The binder covers a surface of β-strands and neighboring loops, rich in aromatic and aliphatic side chains, on a Zn-ribbon domain-containing OB-fold protein from Sphingomonadaceae. The target sequence shown may be one domain of that protein.

Target: MIEASPKDLDAPYWAALEQGRLNLPTCKNCGVWHWPPVSRCAECDSWGLDWHDIPLEGEIFSWTRTWHPFGGTEGLEKPFVTVVVAIPAAGNRRLMGLLEGVADTAPVPIGAAVKGRVSHTRYGETEIPTILWHLAARDGDAQ

Starting design, a 79-residue minibinder: GRYLLPGFVNLKELEKRDSIPIVPETADGNIFTVTFGKDKKEIEATAKDEDGKEYSATLKDFPRNDDIAFFDVEFEPLN

Computed backbone of the complex, before any changes:
Amino acid sequence: MIEASPKDLDAPYWAALEQGRLNLPTCKNCGVWHWPPVSRCAECDSWGLDWHDIPLEGEIFSWTRTWHPFGGTEGLEKPFVTVVVAIPAAGNRRLMGLLEGVADTAPVPIGAAVKGRVSHTRYGETEIPTILWHLAARDGDAQ
Amino acid sequence: GRYLLPGFVNLKELEKRDSIPIVPETADGNIFTVTFGKDKKEIEATAKDEDGKEYSATLKDFPRNDDIAFFDVEFEPLN
Repeated sequence: MIEASPKDLDAPYWAALEQGRLNLPTCKNCGVWHWPPVSRCAECDSWGLDWHDIPLEGEIFSWTRTWHPFGGTEGLEKPFVTVVVAIPAAGNRRLMGLLEGVADTAPVPIGAAVKGRVSHTRYGETEIPTILWHLAARDGDAQ
Repeated sequence: GRYLLPGFVNLKELEKRDSIPIVPETADGNIFTVTFGKDKKEIEATAKDEDGKEYSATLKDFPRNDDIAFFDVEFEPLN
């Protein structure tokens, strides 16, 4: 069996997103989480990945706000917030997405709890499955 | 210090242009001009702050498809 390319290695991630689920991998031998996936584990030098269903939950690690359009953002409302989310259930590996539900100038607290939903985001003429993150509800934030 | 800035680039747009500049605002209120370009087959990034100070950029890949590349860009000041 020939070794899969790096793009083929993330095929389970994309397939799960199309079904509304988040899948992330561990090394089949030592169980260390990897993201992006790798063909050979950096910890134990073994081959092979196991894929797991992971809750769409995490903590904001970093973010940027972009006010000015650039090519490929025609379908995004401005300003938009790009966020990196740490996933505690997956060894604190980090995922990218968009943060929704915040006012245009509101600060975004680093470390805040978020929940995600899978949607499709239009980047120019391309539409792909993405995770849209939102601040987790709190006692005072009930609808 | 270092900055860690999430971003993305549309690969079809990058094929049409030599580079794509974006102007993100960070959590600290800093504004950078981050320019994405190609070197051979690789995507590269450079960054400048409002004062023109330059930073080296290390791209951390995220999942992508044929048309969209997502990055977490780590910047370190150049001396």

Every structure and every effect on binding described here is calculated, not measured. Each mutant is compared with the parent sequence, the best design up to that point, and its mutations are carried forward only where stated.

## Mutant 1: F62Q+N65R

F62Q+N65R is predicted to bind much more tightly than the starting design. Both mutations lie in one binder loop. F62 rests on the target's V84, R94, L95 and M96, whereas Q62 hydrogen-bonds to target W35. N65 touches target I128; R65 keeps that contact, lies against target W14 and forms a salt bridge with target E18.

Arginine plausibly suits this spot because its long stem can cover hydrophobic groups while its charged tip reaches an acid, though the credit cannot be divided between the mutations. This mutant becomes the parent sequence.

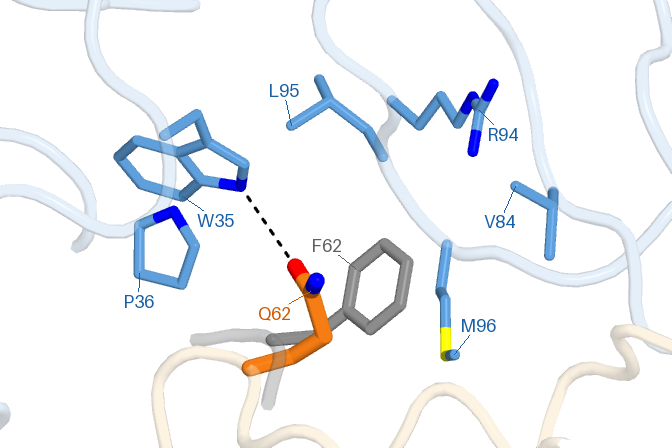
F62Q, with the old side chain in gray, the new one in orange, and target residues including W35, V84, R94 and M96 in blue. The close-ups each come from a single predicted structure, whose polar contacts are dashed; some don't hold up in repeat predictions, and the text doesn't count them.

## Mutant 2: V23A+R65I

The calculation strongly disfavors V23A+R65I, finding no reliable binding pose. The binder's V23 only grazes target R65 and T66, while binder R65 engages target W14, E18 and I128. Isoleucine cannot form the salt bridge, a likely cost, although alanine may also weaken the strand that carries position 23.

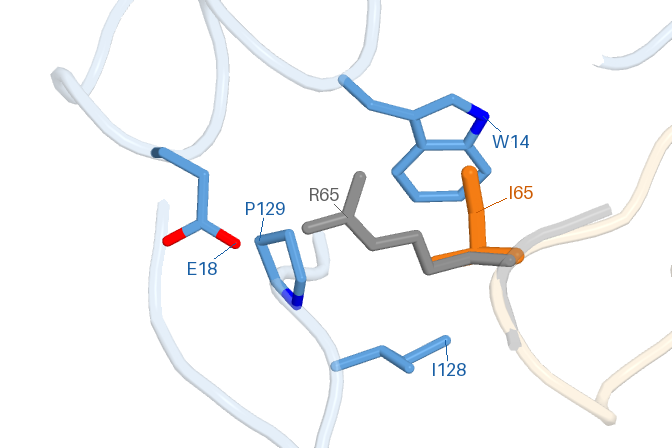
R65I, overlaid on the parent's pose, with target W14, E18 and I128.

## Mutant 3: I20V+R64E

I20V+R64E is a far poorer predicted binder, with no dependable placement on the target. In the parent sequence, I20 touches target F70 and R64 makes a backbone hydrogen bond with target W14. Glutamate could in principle keep a backbone bond, so charge reversal in the loop or the shorter reach of V20 may be responsible.

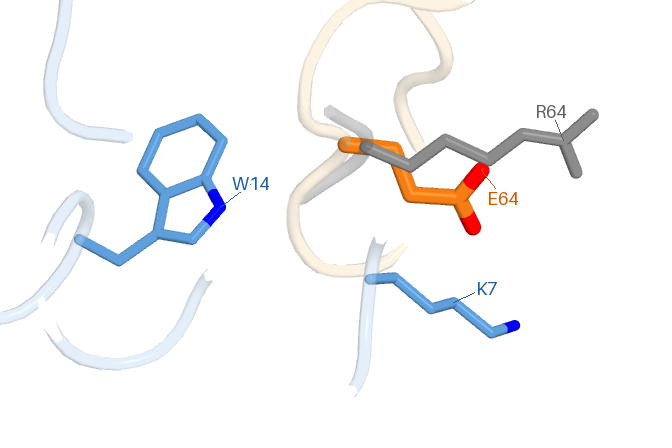
R64E with target K7 and W14.

## Mutant 4: V23N+I68F

V23N+I68F underperforms by a wide margin in silico, and its position on the target is uncertain. The binder's I68 sits on a strand against target Y123, T126 and I128, where a phenyl ring may be too bulky. Asparagine is also a poorer strand former than the valine it replaces, so either mutation could be the cause.

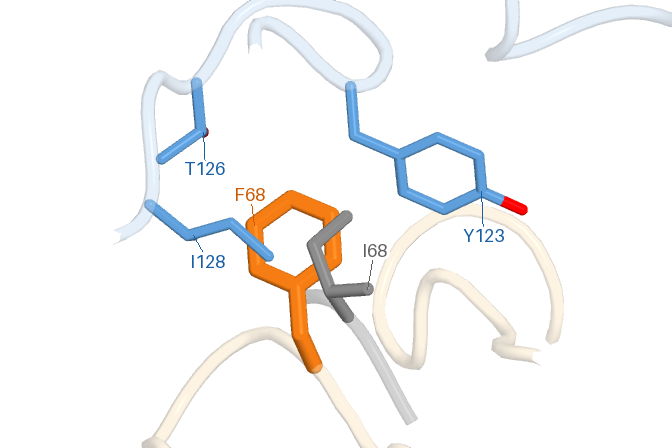
I68F with target Y123, T126 and I128.

## Mutant 5: L4W+R17K+T26V

L4W+R17K+T26V is predicted to impair binding greatly. W4 keeps the leucine's contact with target F61 and reaches target R94, but the backbone hydrogen bond to target S62 disappears. K17 loses the arginine's faint touch on target G71 and E74, and V26 settles against target W63 and T64. The added hydrophobic contact may not repay a disturbed backbone pairing at the binder's first strand.

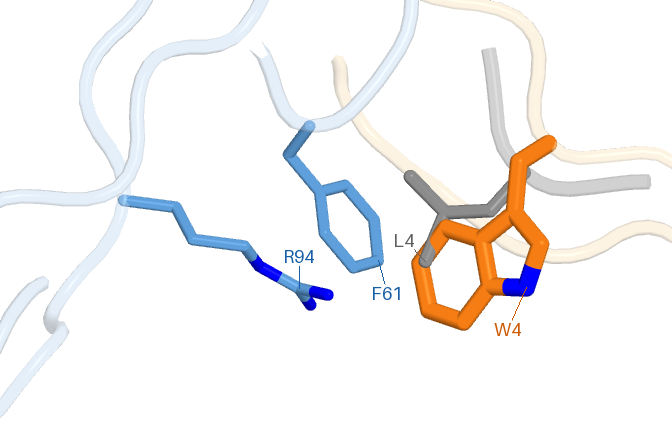
L4W with target F61 and R94.

## Mutant 6: A27R+K60L+D72I

The calculation favors A27R+K60L+D72I. D72 hardly reaches target M96, whereas I72 nestles against both V84 and M96 of the target. R27 keeps the alanine's contact with target I110 but leaves target W63, and binder position 60 has no lasting contact before or after. Elsewhere, binder T26 and Q62 gain hydrogen bonds to the backbone of target W63 and R94, respectively, while binder N10 loses its bond to target Y123.

Replacing a charge beside a hydrophobic patch with a strand-friendly isoleucine is a plausible source of the gain, but it is not tested alone. All three mutations enter the parent sequence.

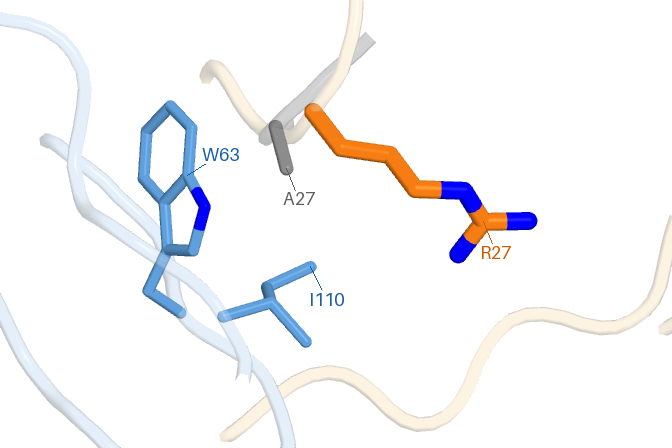
A27R with target W63 and I110.

## Mutant 7: P63V+D66I

With P63V+D66I, predicted binding is much weaker and no convincing pose emerges. The binder's P63 lies against the aromatic rings of target Y13, W14 and W35, and D66 touches target T126. Proline both stacks well on rings and restrains the backbone, so valine may loosen the loop, as might losing the turn-friendly aspartate.

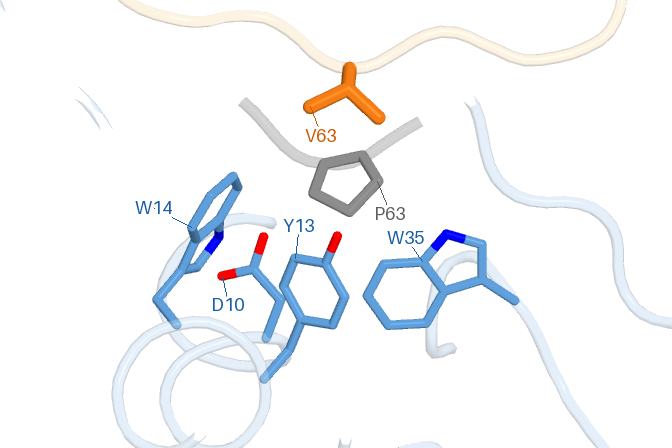
P63V with target D10, Y13, W14 and W35.

## Mutant 8: P6H+Q62V+R64L

P6H+Q62V+R64L is heavily disfavored by the calculation. H6 retains most of the proline's contacts on the target strands, loses M96, and adds hydrogen bonds to target S62 and T82. V62 and L64 make no stable contact, giving up the bonds to target W35, R94 and W14. The binder shifts, and its L4 leaves target F61 and S62. The histidine's new bonds apparently cannot offset these losses.

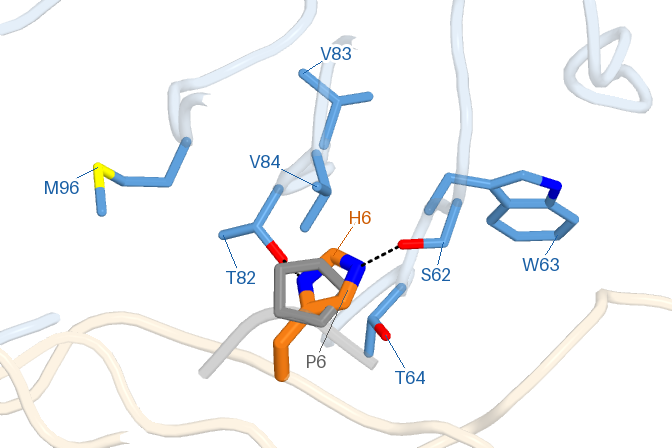
P6H with target S62, W63, T64, T82, V84 and M96.

## Mutant 9: L5D+R65E

L5D+R65E is predicted to bind far more weakly, and the model cannot place it reliably. Aspartate replaces a binder leucine that rests on target T64. Glutamate at binder position 65 would face target E18 with a like charge, probably turning attraction into repulsion.

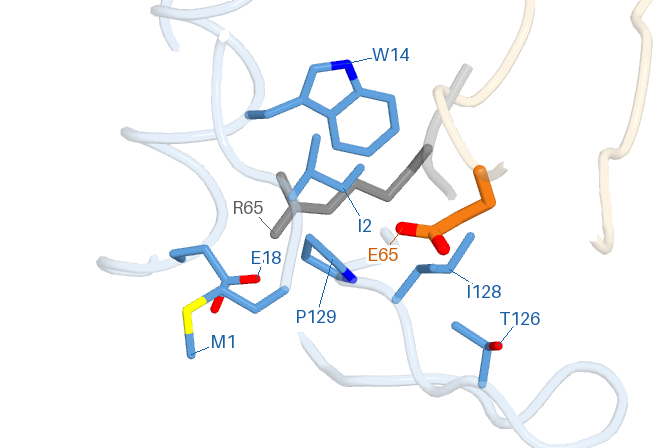
R65E with target W14, E18, T126 and I128.

## Mutant 10: R64F+R65A

In silico, R64F+R65A underperforms severely and has no well-defined pose. The binder loop loses both arginines, R64 with its backbone bond to target W14 and R65 with its reach to target W14, E18 and I128. Alanine is too short to span those residues, and phenylalanine next door offers no charge in compensation.

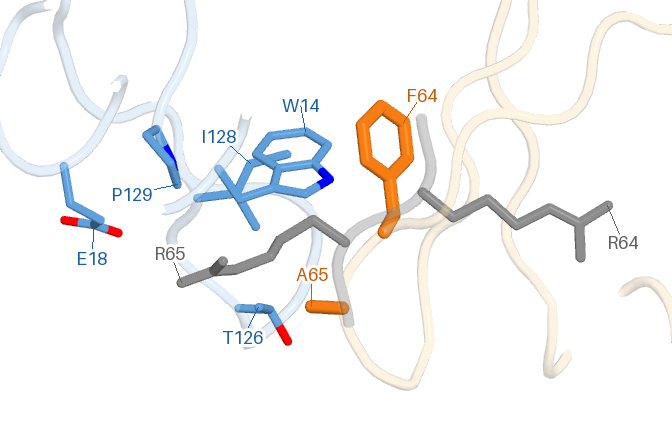
R64F+R65A with target W14, E18 and I128.

## Mutant 11: N10S+P24T

N10S+P24T is a better predicted binder. S10, like the asparagine, only skims the target loop around G71, and T24 rests on target T64 as the proline does. Binder E25 and P63 gain contacts with target W63 and D10, respectively, while binder P6 loses its backbone bond to target T64 and binder F70 leaves target I128.

These contacts do not clearly explain the gain, though threonine may suit the binder's strand better than proline. Both mutations join the parent sequence.

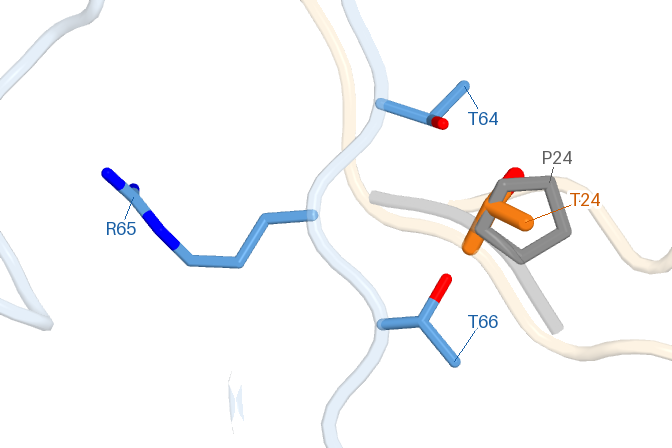
P24T with target T64, R65 and T66.

## Mutant 12: D61V+R64Q

D61V+R64Q is predicted to impair binding sharply, leaving no trustworthy pose. The binder's D61 just brushes target P36, and R64 bonds to target W14 through the backbone. Such contacts say little about why it fares so poorly; the two charged side chains may help shape the loop.

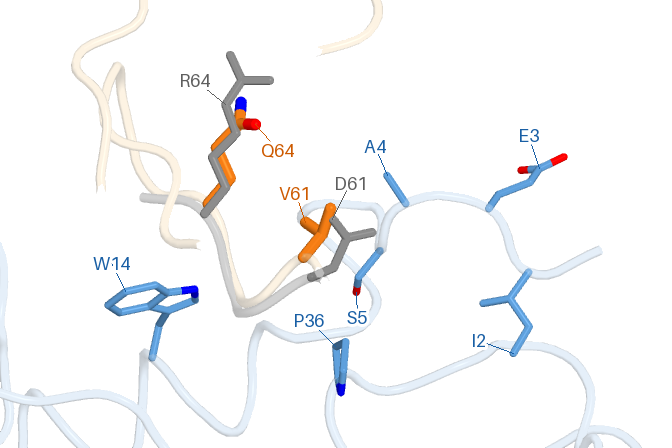
D61V+R64Q with target W14, P36 and the N-terminal stretch from I2 to S5.

## Mutant 13: F8Q+E42M

F8Q+E42M is a much poorer predicted binder. The binder's F8 fits among target F70, T73, F80 and Y123. Q8 still touches T73 and Y123 but loses both phenylalanines. Binder position 42 stays out of regular contact either way, so the likelier cause is a polar amide replacing a ring in an aromatic pocket.

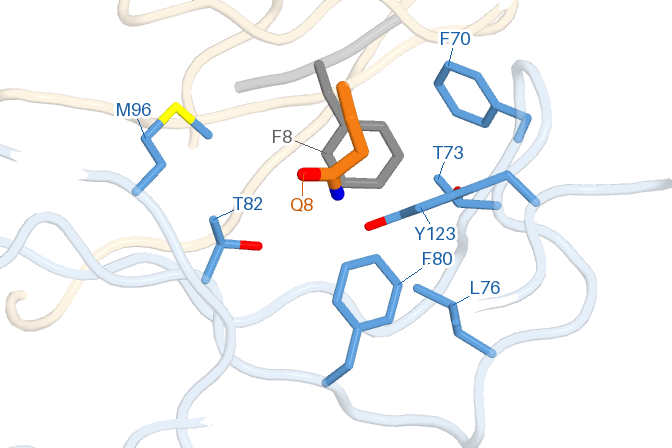
F8Q with target F70, T73, F80 and Y123.

## Mutant 14: I22S+K41Y

The calculation weighs strongly against I22S+K41Y and settles on no clear pose. The binder's I22 covers target F70, which a small polar serine could hardly do. K41 has no persistent target contact, although a tyrosine there could affect the binder's own structure.

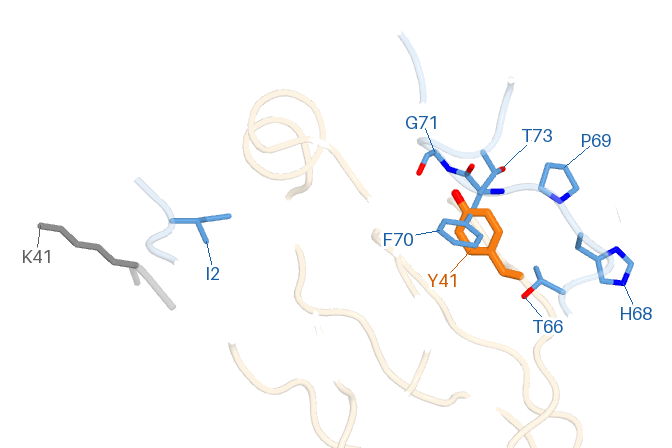
K41Y, overlaid on the parent's pose, with target residues including H68, P69 and F70.

## Mutant 15: R65K+F71D

R65K+F71D is expected to bind much more weakly, with no credible docked arrangement. Lysine keeps the charge that pairs with target E18 but lacks arginine's flat guanidinium group, which may matter beside target W14. Binder F71 scarcely meets target M96, yet an aspartate in its strand could destabilize the fold. The result therefore does not show that lysine alone is inadequate.

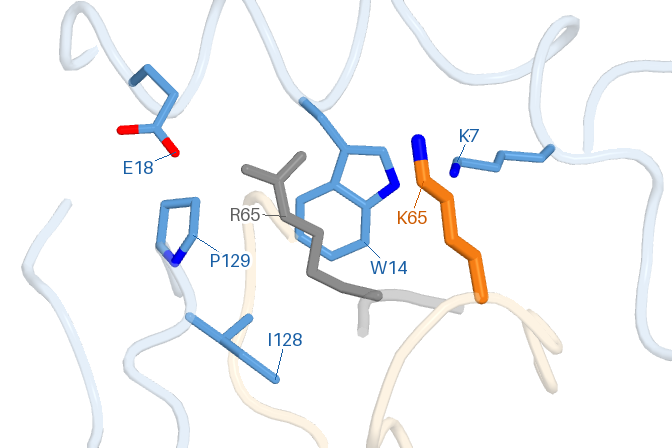
R65K, overlaid on the parent's pose, with target W14, E18 and I128.

## Mutant 16: P6T+R65Y

P6T+R65Y greatly underperforms in silico and yields no reliable complex. The binder's P6 sits among target W63, T64, T82, V83, V84 and M96, where its compact ring may fit better than threonine. Tyrosine at binder position 65 could lie against target W14 but cannot form a salt bridge with target E18.

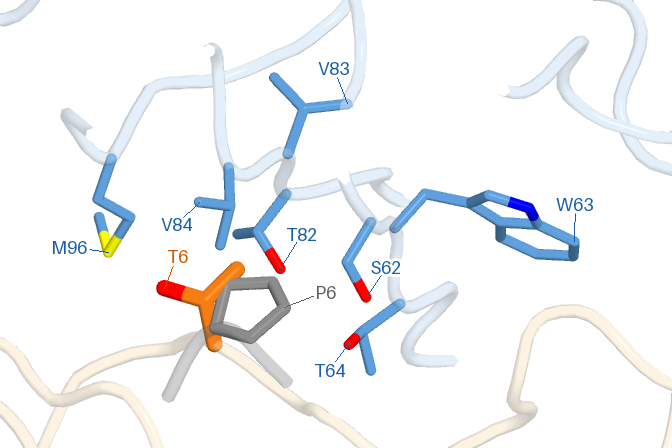
P6T with target W63, T64, T82, V83, V84 and M96.

## Mutant 17: I22L+Q62F

For I22L+Q62F, predicted binding is far weaker. L22 keeps the contact with target F70 and adds target T66. The restored F62 lies on target R94, L95 and M96 but loses the glutamine's hydrogen bond to target W35, and binder P63 slips off target Y13. Together with mutant 1, this suggests that glutamine seats the loop better, though neither comparison isolates it.

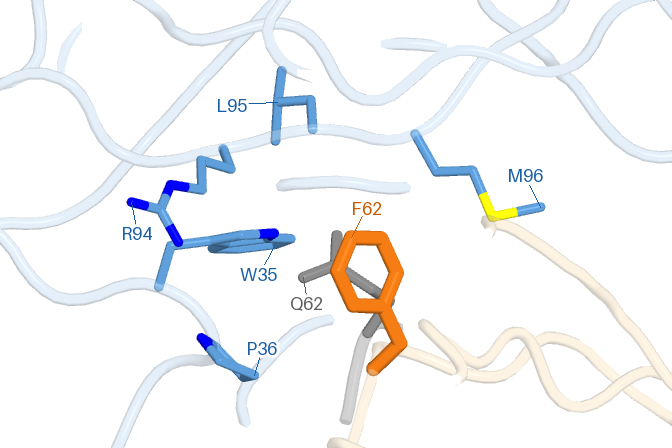
Q62F with target W35, R94, L95 and M96.

## What the target wants

The best design overall is mutant 11, which carries N10S+P24T+A27R+K60L+F62Q+N65R+D72I. It has a confidently modelled interface and is predicted to bind much more tightly than the starting design.

Its sequence: GRYLLPGFVSLKELEKRDSIPIVTETRDGNIFTVTFGKDKKEIEATAKDEDGKEYSATLLDQPRRDDIAFFIVEFEPLN

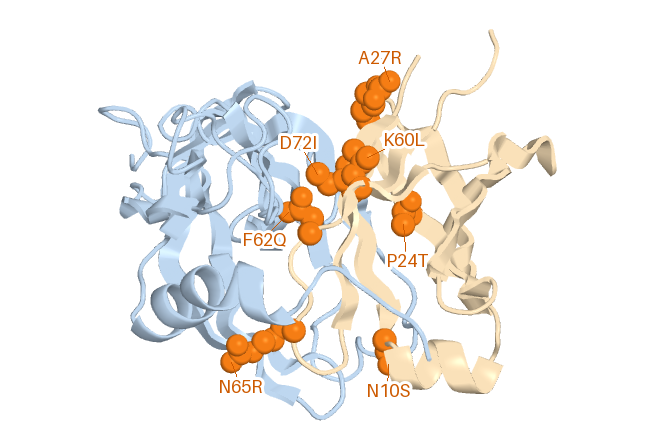
The whole final complex, with the target in pale blue, the binder in pale orange and the side chains that differ from the start as orange spheres.

Because every mutant combines mutations, preferences at single positions are inferences. On the binder's first strand, the predictions favor L4 against target F61 with its backbone bonded to target S62, a compact P6 near target T82 and V84, and an aromatic F8 in the pocket lined by target F70, F80 and Y123. On the second strand, they favor I22 over target F70 and T24 on target T64, next to the backbone pairing of binder E25 with target R65. Binder I68, F70 and I72 supply hydrophobic cover for target I128, Y123, M96 and V84.

In the binder's loop, the favored side chains are more polar: Q62 to hydrogen-bond with target W35, P63 against the target's aromatic rings, R64 beside target W14, and R65 to span target W14, I128 and E18. Every mutant that replaces either arginine is strongly disfavored.

The predictions argue against an acid facing target E18, polar replacements for binder F8 or I22, and bulky rings at binder positions 4, 62 and 68. Extra hydrophobic contact appears not to pay when it comes at the cost of the hydrogen bonds that position the strands and loop.